# A nanobody against an SH3 domain-containing protein

The target was an SH3 domain-containing protein from Streptomycetaceae.

Target sequence: MNNLLRRAAMTAVAAAAAVGLAAEPALAATNPTWIGLSTSHGVGVYSNYYASSSKIAPDLFPANGASVEADCWVAGGYVGNDGDVWYHVTWIYLGTPSQTGFPQPANGWVFGPYVDGAAAFHNGTLPNCNA

Starting nanobody, numbered sequentially along the chain: QVQLVESGGGLVQPGGSLRLSCAASGFTFSILEMGWYRQAPGKQRELVARFFQGGSTDYADSVKGRFTISGDNAKNTVYLQMNSLKPEDTAVYYCNALAVRRGTRGGPEEYWGQGTQVTVSS

Structure prediction before any mutation:
């Protein structure tokens, strides 16, 4: 709801003034990085890298378009047979329609296999938090 | 700054098709979502479709089954394939992006294109 109202309001005010600024040069991507949820799993946001840890935010859902900004990974608690890779997250975006509009700062942990199948761990996008 | 440039609008007969494109350019940024909104004369701007970073999509009920949004993340581009067009689809279509500039602490920002006219008429 907030996203729809936010976008409608900004569209009515900001978008009517097609004001462009000079493009800035592209910079190389580094850590941290934004990762969109791409599995079928909902993703808890936890205070530590164990599924028994307290949740610190609403669950993230791929169907809502959720994403996280992560900066590193650790080997933490196992979740079933899906491994032990956890991402440290510095921002979360709940997506729509159940959220307040914009991404919010965070300091928490998400289970990597449920986010992107642990792809950011496997392809080297994220460094080990203990490196 | 991020600039959004729409293309592909025009005049088409009922039942016809159009494909809109929107390309984002500018400084280095992470795009969390891109999408299309439309505004008909005398009406409020409304969501048409959104494409999220993780690949999921969202559609207005009035376009489900007829419109398809897709994205090319490598080119920061979103497309709207519009099939079975009806006169009530006549509007200015605006590209929208929610993006974060890399290397800054600033939060996400919305960016809007200038719009492209779609007219469905005999």
């Amino acid at each position: 709801m907030n996203n729809l109202l936010r976008r409608a309001a900004m569209t009515a005010v900001a978008a009517a003034a097609a004001v462009g600024l000079a493009a800035e040069p592209a910079l190389a991507a580094t850590n941290p990085t934004w990762i969109g949820l791409s599995t079928s799993h909902g993703v808890g946001v936890y205070s530590n890298y164990y599924a028994s840890s307290s949740k610190i935010a609403p669950d993230l859902f791929p169907a809502n378009g959720a994403s996280v900004e992560a900066d590193c990974w650790v080997a933490g608690g196992y979740v079933g047979n899906d491994g032990d890779v956890w991402y440290h997250v510095t921002w979360i975006y709940l997506g729509t329609p159940s959220q307040t509009g914009f991404p919010q700062p965070a300091n928490g942990w998400v289970f990597g296999p449920y986010v992107d199948g642990a792809a950011a761990f496997h392809n080297g996008t994220l460094p080990n938090c203990n490196a | 700054q991020v600039q959004l440039v729409e293309s592909g609008g025009g005049l088409v007969q009922p039942g016809g098709s159009l494909r809109l494109s929107c390309a984002a350019s500018g400084f280095t940024f992470s795009i969390l979502e891109m999408g299309w909104y439309r505004q008909a004369p005398g009406k409020q701007r409304e969501l048409v479709a959104r494409f999220f970073q993780g690949g999921s999509t969202d559609y207005a009920d009035s376009v489900k089954g007829r419109f398809t949004i897709s994205g090319d993340n490598a080119k920061n581009t979103v497309y709207l394939q519009m099939n079975s067009l009806k006169p009530e689809d006549t509007a200015v279509y605006y590209c929208n992006a929610l993006a974060v500039r890399r290397g800054t602490r600033g939060g996400p920002e919305e960016y809007w294109g200038q719009g492209t006219q779609v007219t469905v008429s005999s």

All structures and effects described here came from computational prediction, and none was measured.

## The target's aromatic residues and short helix

With G26->Q + L32->W + L98->M, the modelled interface deteriorated sharply from the starting design, which served as the first reference. Binder G26 in CDR1 had made no lasting contact, but L32 in the same loop had rested against target W34 and Y93, and L98 in CDR3 against target Y93, F102 and P103. The variant could not be placed reliably. Reshaping both leucines may have spoiled their fit, although no single mutation could be blamed.

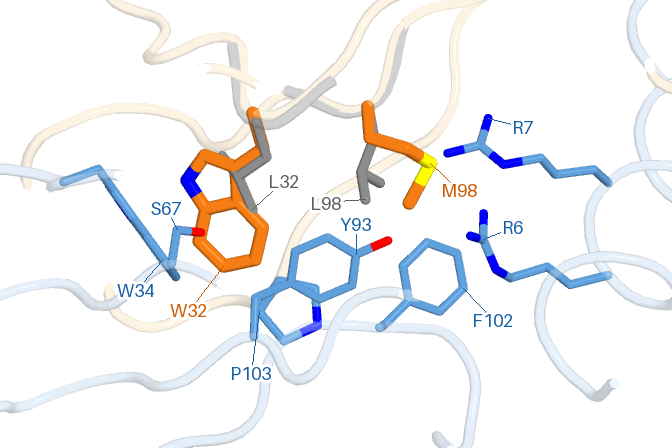
L32->W and L98->M are overlaid on the earlier pose near target W34, Y93, F102 and P103, with old side chains gray, new ones orange and target residues blue. Throughout, dashed lines are the polar contacts of just the one model drawn; the discussion ignores those that don't recur across predictions.

S56->D, in CDR2, also caused a large deterioration. The serine had formed a hydrogen bond with the backbone of target P62, in a short helix, whereas aspartate left the binding pose uncertain. A negative charge was probably unwelcome so close to the helix's backbone oxygens.

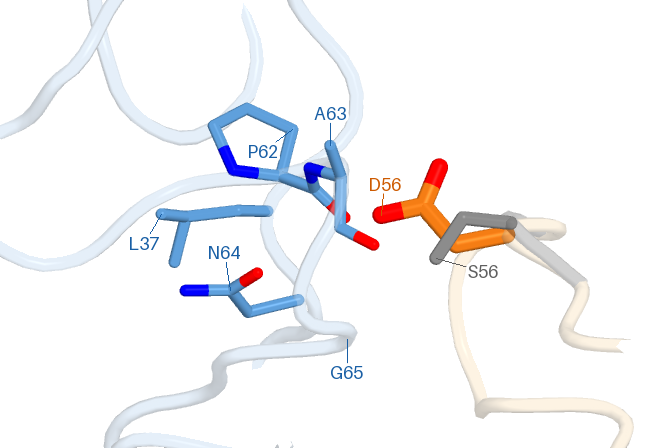
S56->D is overlaid on the earlier pose beside target P62, A63, N64 and G65.

S56->T + N96->H + R101->K improved the modelled interface and became the reference. The pose shifted, and binder T56 kept the hydrogen bond to target P62 while adding contact with A63, as its extra methyl group might allow. In CDR3, H96 lost the asparagine's hydrogen bond to target R7, and neither arginine nor lysine at 101 engaged the target steadily. The gain could be credited only to the three mutations together.

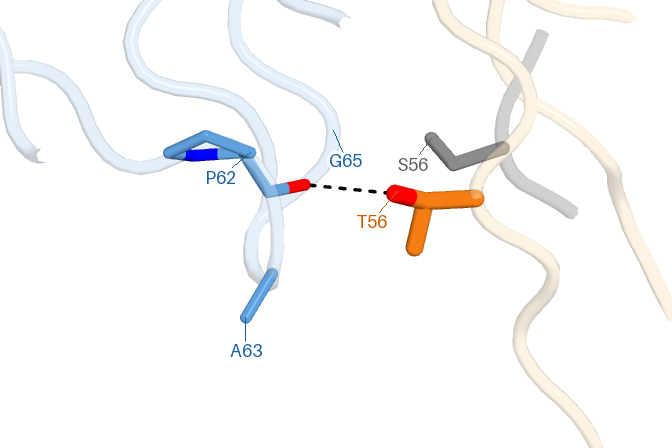
S56->T is shown with target P62, A63 and G65.

## Around target W34 and Y93

The modelled interface deteriorated greatly with L32->I + E33->S + G107->T. In the reference, binder L32 lay against target W34 and Y93, its neighbour E33 was hydrogen-bonded to Y93, and G107 in CDR3 only grazed target W91. No dependable pose emerged for the variant. Isoleucine branches closer to the backbone, serine has a shorter reach than glutamate, and threonine restricts a loop more than glycine does, so any of the three could have contributed.

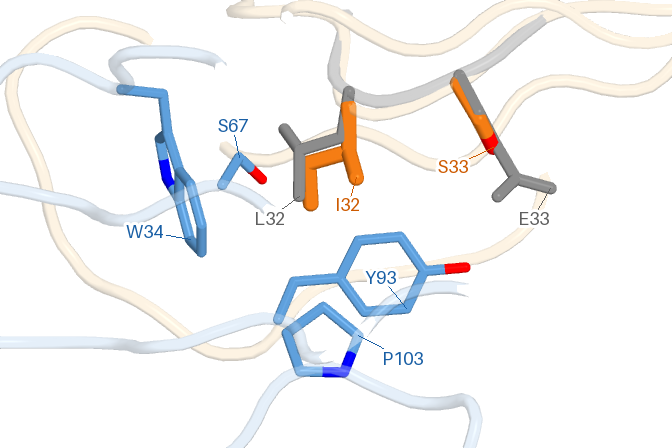
L32->I and E33->S are overlaid on the earlier pose among target W34, S67, Y93 and P103.

L98->P brought a steep deterioration. The binder's leucine had touched target Y93, F102 and P103 at once, and with proline the placement became doubtful. Proline is nonpolar too, but it reaches less far and lacks a backbone NH, so it may have both vacated this patch and distorted the base of CDR3.

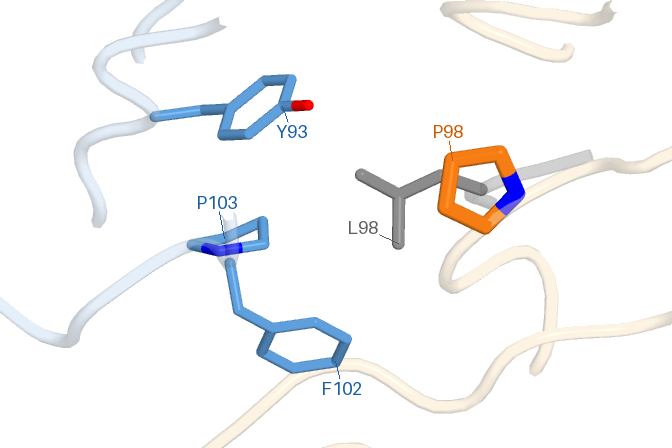
L98->P is overlaid on the earlier pose facing target Y93, F102 and P103.

Further along CDR3, V100->N made the modelled interface deteriorate severely. Valine had leaned on target W34, while the asparagine variant had no well-defined pose. The two side chains are similar in size, which suggested that polarity was the problem: an amide gives up favorable contacts with water when it is pressed against a tryptophan ring.

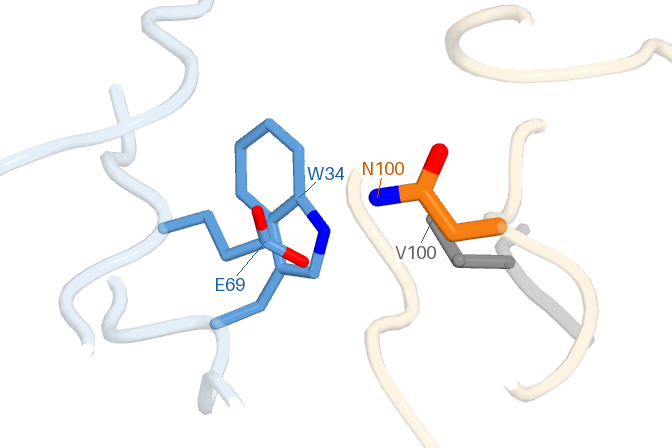
V100->N is overlaid on the earlier pose near target W34 and E69.

L32->M alone led to a major deterioration. The contacts of binder L32 with target W34 and Y93 gave way to an uncertain arrangement. Methionine is hydrophobic like leucine, but unbranched and more flexible, so shape apparently mattered here as well as hydrophobicity. That reading also fitted the earlier variants containing tryptophan or isoleucine at this position.

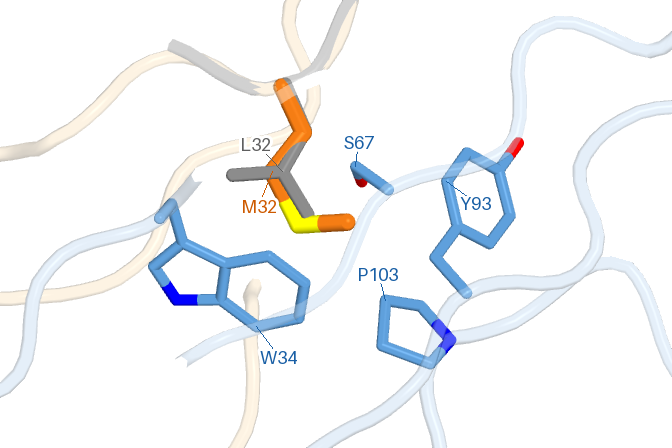
L32->M is overlaid on the earlier pose with target W34, S67, Y93 and P103.

With S30->V, in CDR1, the modelled interface improved, and the mutation joined the reference. Both serine and valine touched target W34, so the partner stayed the same while the chemistry changed. Valine probably offered the indole ring a better nonpolar surface than the serine hydroxyl had, in keeping with the preference seen at binder position 100.

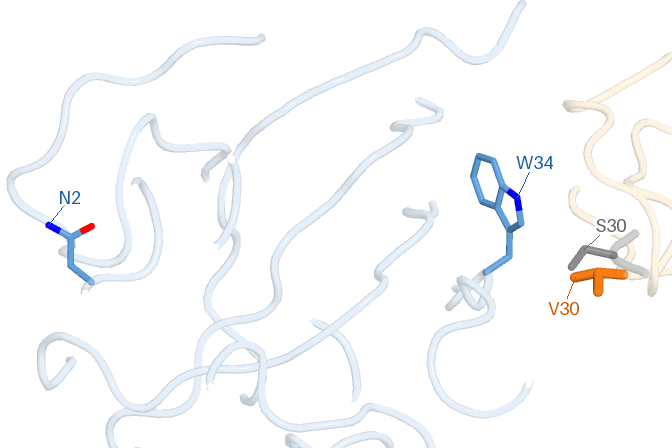
S30->V is shown with target N2 and W34.

## Binder CDR2 and CDR3 beside target Y93

F52->Q, in CDR2, produced a pronounced deterioration of the modelled interface. The binder's phenyl ring had lain against target G65 and Y93, and the glutamine variant could not be positioned with confidence. Glycine leaves its backbone exposed to a flat neighbour, and a flexible, polar side chain was probably a poor substitute for the ring.

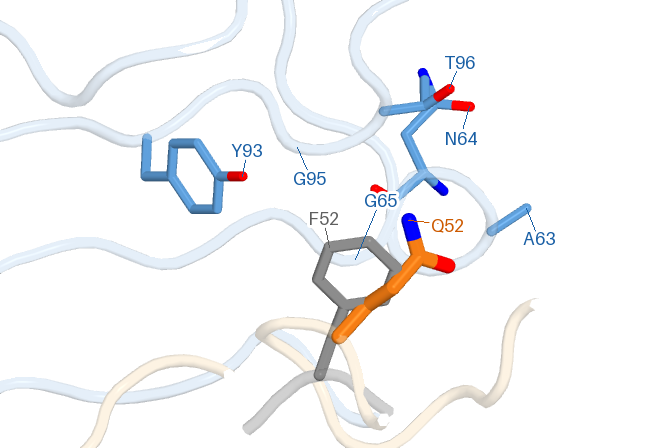
F52->Q is overlaid on the earlier pose near target G65, Y93, G95 and T96.

The modelled interface also deteriorated heavily with F52->W. Although tryptophan preserved aromatic character, no reliable pose replaced the one in which phenylalanine met target G65 and Y93. The larger indole, with its polar NH, may not have fitted the same space.

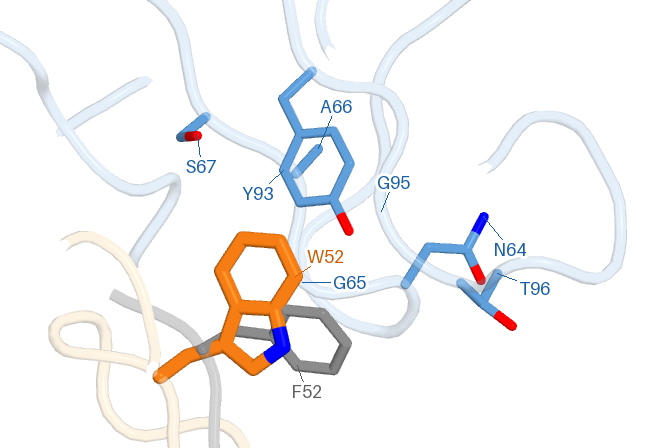
F52->W is overlaid on the earlier pose near target G65, S67, Y93 and T96.

F52->N likewise gave a large deterioration and left the pose unresolved. Asparagine is short and polar, and probably could not cover target G65 and Y93 as the phenyl ring had. Taken together, the three substitutions suggested that this site selected for both size and nonpolar character.

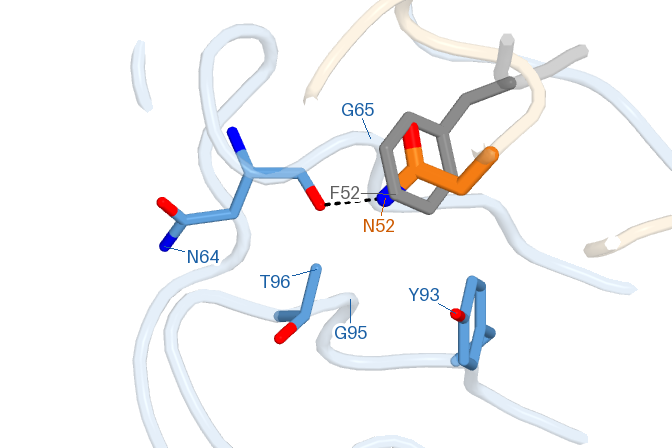
F52->N is shown with target N64, G65, Y93, G95 and T96.

Under F52->L + L98->F + P108->S, the modelled interface deteriorated drastically. Binder F52 and L98 had both touched target Y93, and P108 in CDR3 had nestled against target W34, W91 and P103. The variant had no trustworthy placement. It removed one aromatic ring, introduced another and traded a rigid proline for a polar serine, and these effects could not be separated.

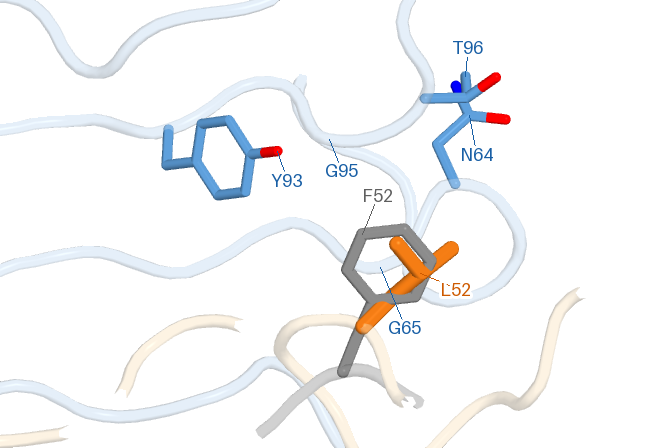
F52->L is overlaid on the earlier pose near target G65, Y93, G95 and T96.

L98->P, now made on the reference carrying V30, again caused a severe deterioration. The leucine's contacts with target Y93, F102 and P103 once more gave way to an ill-defined pose. Whatever valine contributed in CDR1 did not compensate for proline in CDR3.

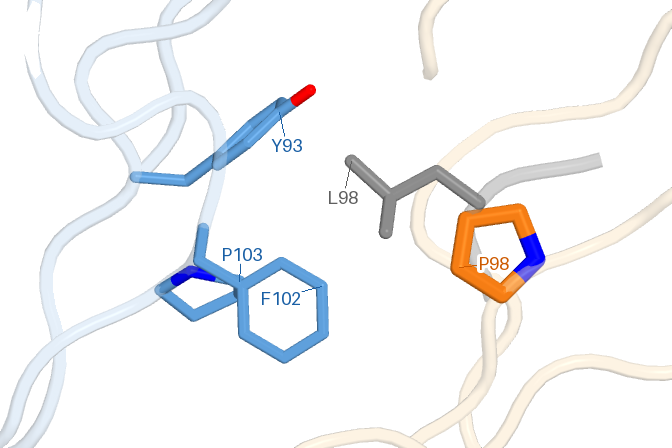
L98->P is shown with target Y93, F102 and P103.

## The target's W34–G36 strand and its surroundings

Q53->L, in CDR2, improved the modelled interface and was carried into the reference. Glutamine had lain along target W34, I35 and G36 and formed hydrogen bonds to the backbone of W34 and G36. Leucine touched the same three residues without those bonds. Compact nonpolar contact was apparently worth more here, perhaps because interface hydrogen bonds partly just replace those a polar group makes with water.

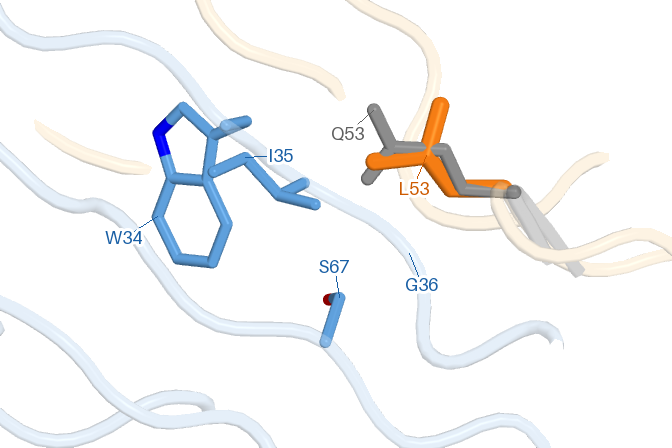
Q53->L is shown with target W34, I35, G36 and S67.

E33->D left the modelled interface essentially unchanged and was not adopted. The shorter carboxylate kept the hydrogen bond to target Y93, so either acidic side chain seemed able to serve. Binder L32 regained a contact with Y93 that was absent from the current reference, and binder T56 picked up target G65, without any net benefit.

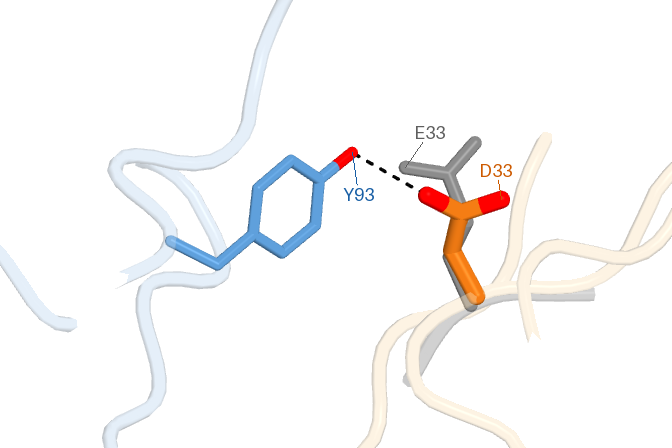
E33->D is shown with target Y93.

T56->A made no appreciable difference, and threonine stayed in the reference. The pose shifted, and alanine retained the contact with target A63 but lost the hydrogen bond to the P62 backbone. That bond was therefore probably dispensable in this design, and the earlier deterioration with aspartate was more plausibly due to its charge than to the missing hydroxyl.

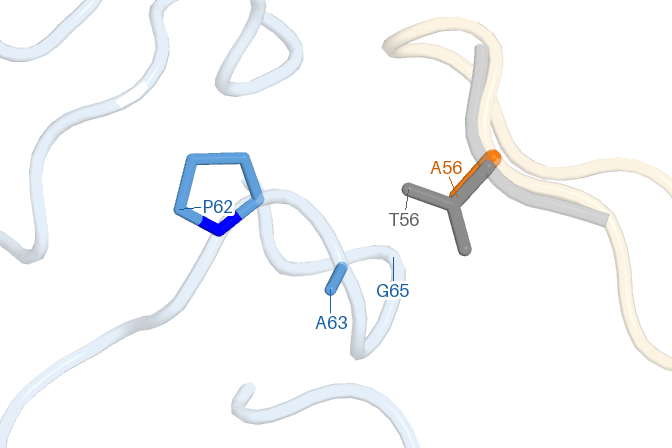
T56->A is shown near target P62, A63 and G65, with the old binder overlaid on the new pose.

The modelled interface held level with H96->N, so histidine was retained. Neither residue made a persistent target contact, and restoring the original asparagine did not restore its hydrogen bond to target R7. Binder position 96 appeared to matter little in this pose.

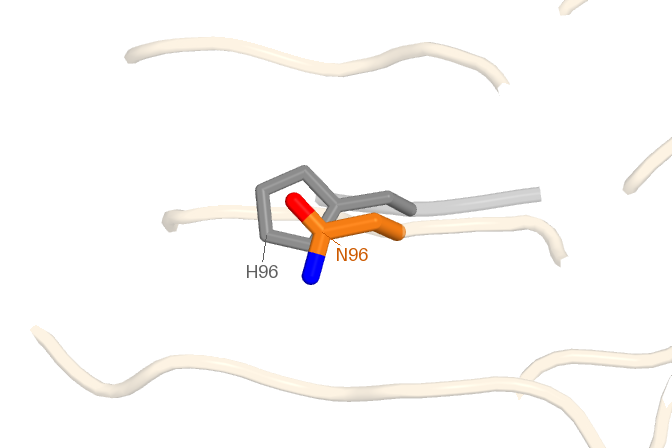
H96->N is shown with no target residue close enough to be drawn.

L53->F made the modelled interface deteriorate markedly. Phenylalanine still touched target W34, I35 and G36, but the pose shifted: binder F52 gained target G95, while binder T56 gained G65 and lost A63. These contacts did not readily explain so large an effect. Possibly the rigid ring was too bulky for a site that accommodated glutamine and favored leucine.

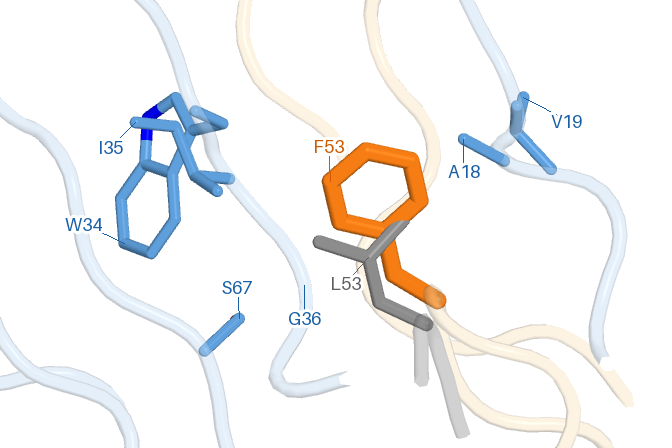
L53->F is shown with target W34, I35, G36 and S67.

## The whole interface

The best design carried S30->V + Q53->L + S56->T + N96->H + R101->K. Its modelled interface was greatly improved over the starting one and was predicted with confidence.

Final nanobody: QVQLVESGGGLVQPGGSLRLSCAASGFTFVILEMGWYRQAPGKQRELVARFFLGGTTDYADSVKGRFTISGDNAKNTVYLQMNSLKPEDTAVYYCHALAVKRGTRGGPEEYWGQGTQVTVSS

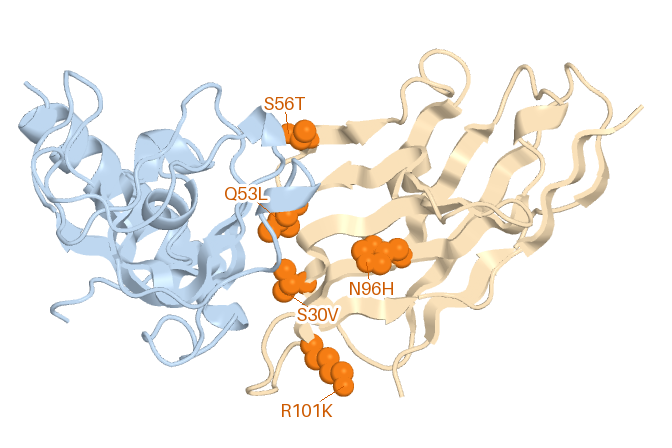
The whole final complex is shown with the target pale blue, the binder pale orange and the side chains that differ from the start as orange spheres.

The predictions favored a largely nonpolar interface built around target W34 and Y93. Binder V30, L32, L53, V100 and P108 all touched W34, and small or medium aliphatic side chains suited it: valine at 30 and 100, and leucine at 32 and 53. Around Y93, the favored set was phenylalanine at binder position 52, which also touched target G65 and T96, leucine at 98, which reached target F102 and P103, and a hydrogen-bonding acid at 33, either glutamate or aspartate.

At the target's short helix, a small uncharged residue, threonine or alanine, was preferred at binder position 56. Binder R50 was hydrogen-bonded to target T96, and P108 also met target W91 and P103, but neither was tested by a single mutation. The starting design's salt bridges and hydrogen bonds to target R7 were absent from the final model and appeared unnecessary.

The predictions argued against polar amides at binder positions 52 and 100, a negative charge at 56 and proline at 98. They also disfavored methionine at 32, tryptophan at 52 and phenylalanine at 53, which suggested that this target rewarded hydrophobic side chains only when their size and shape matched the site.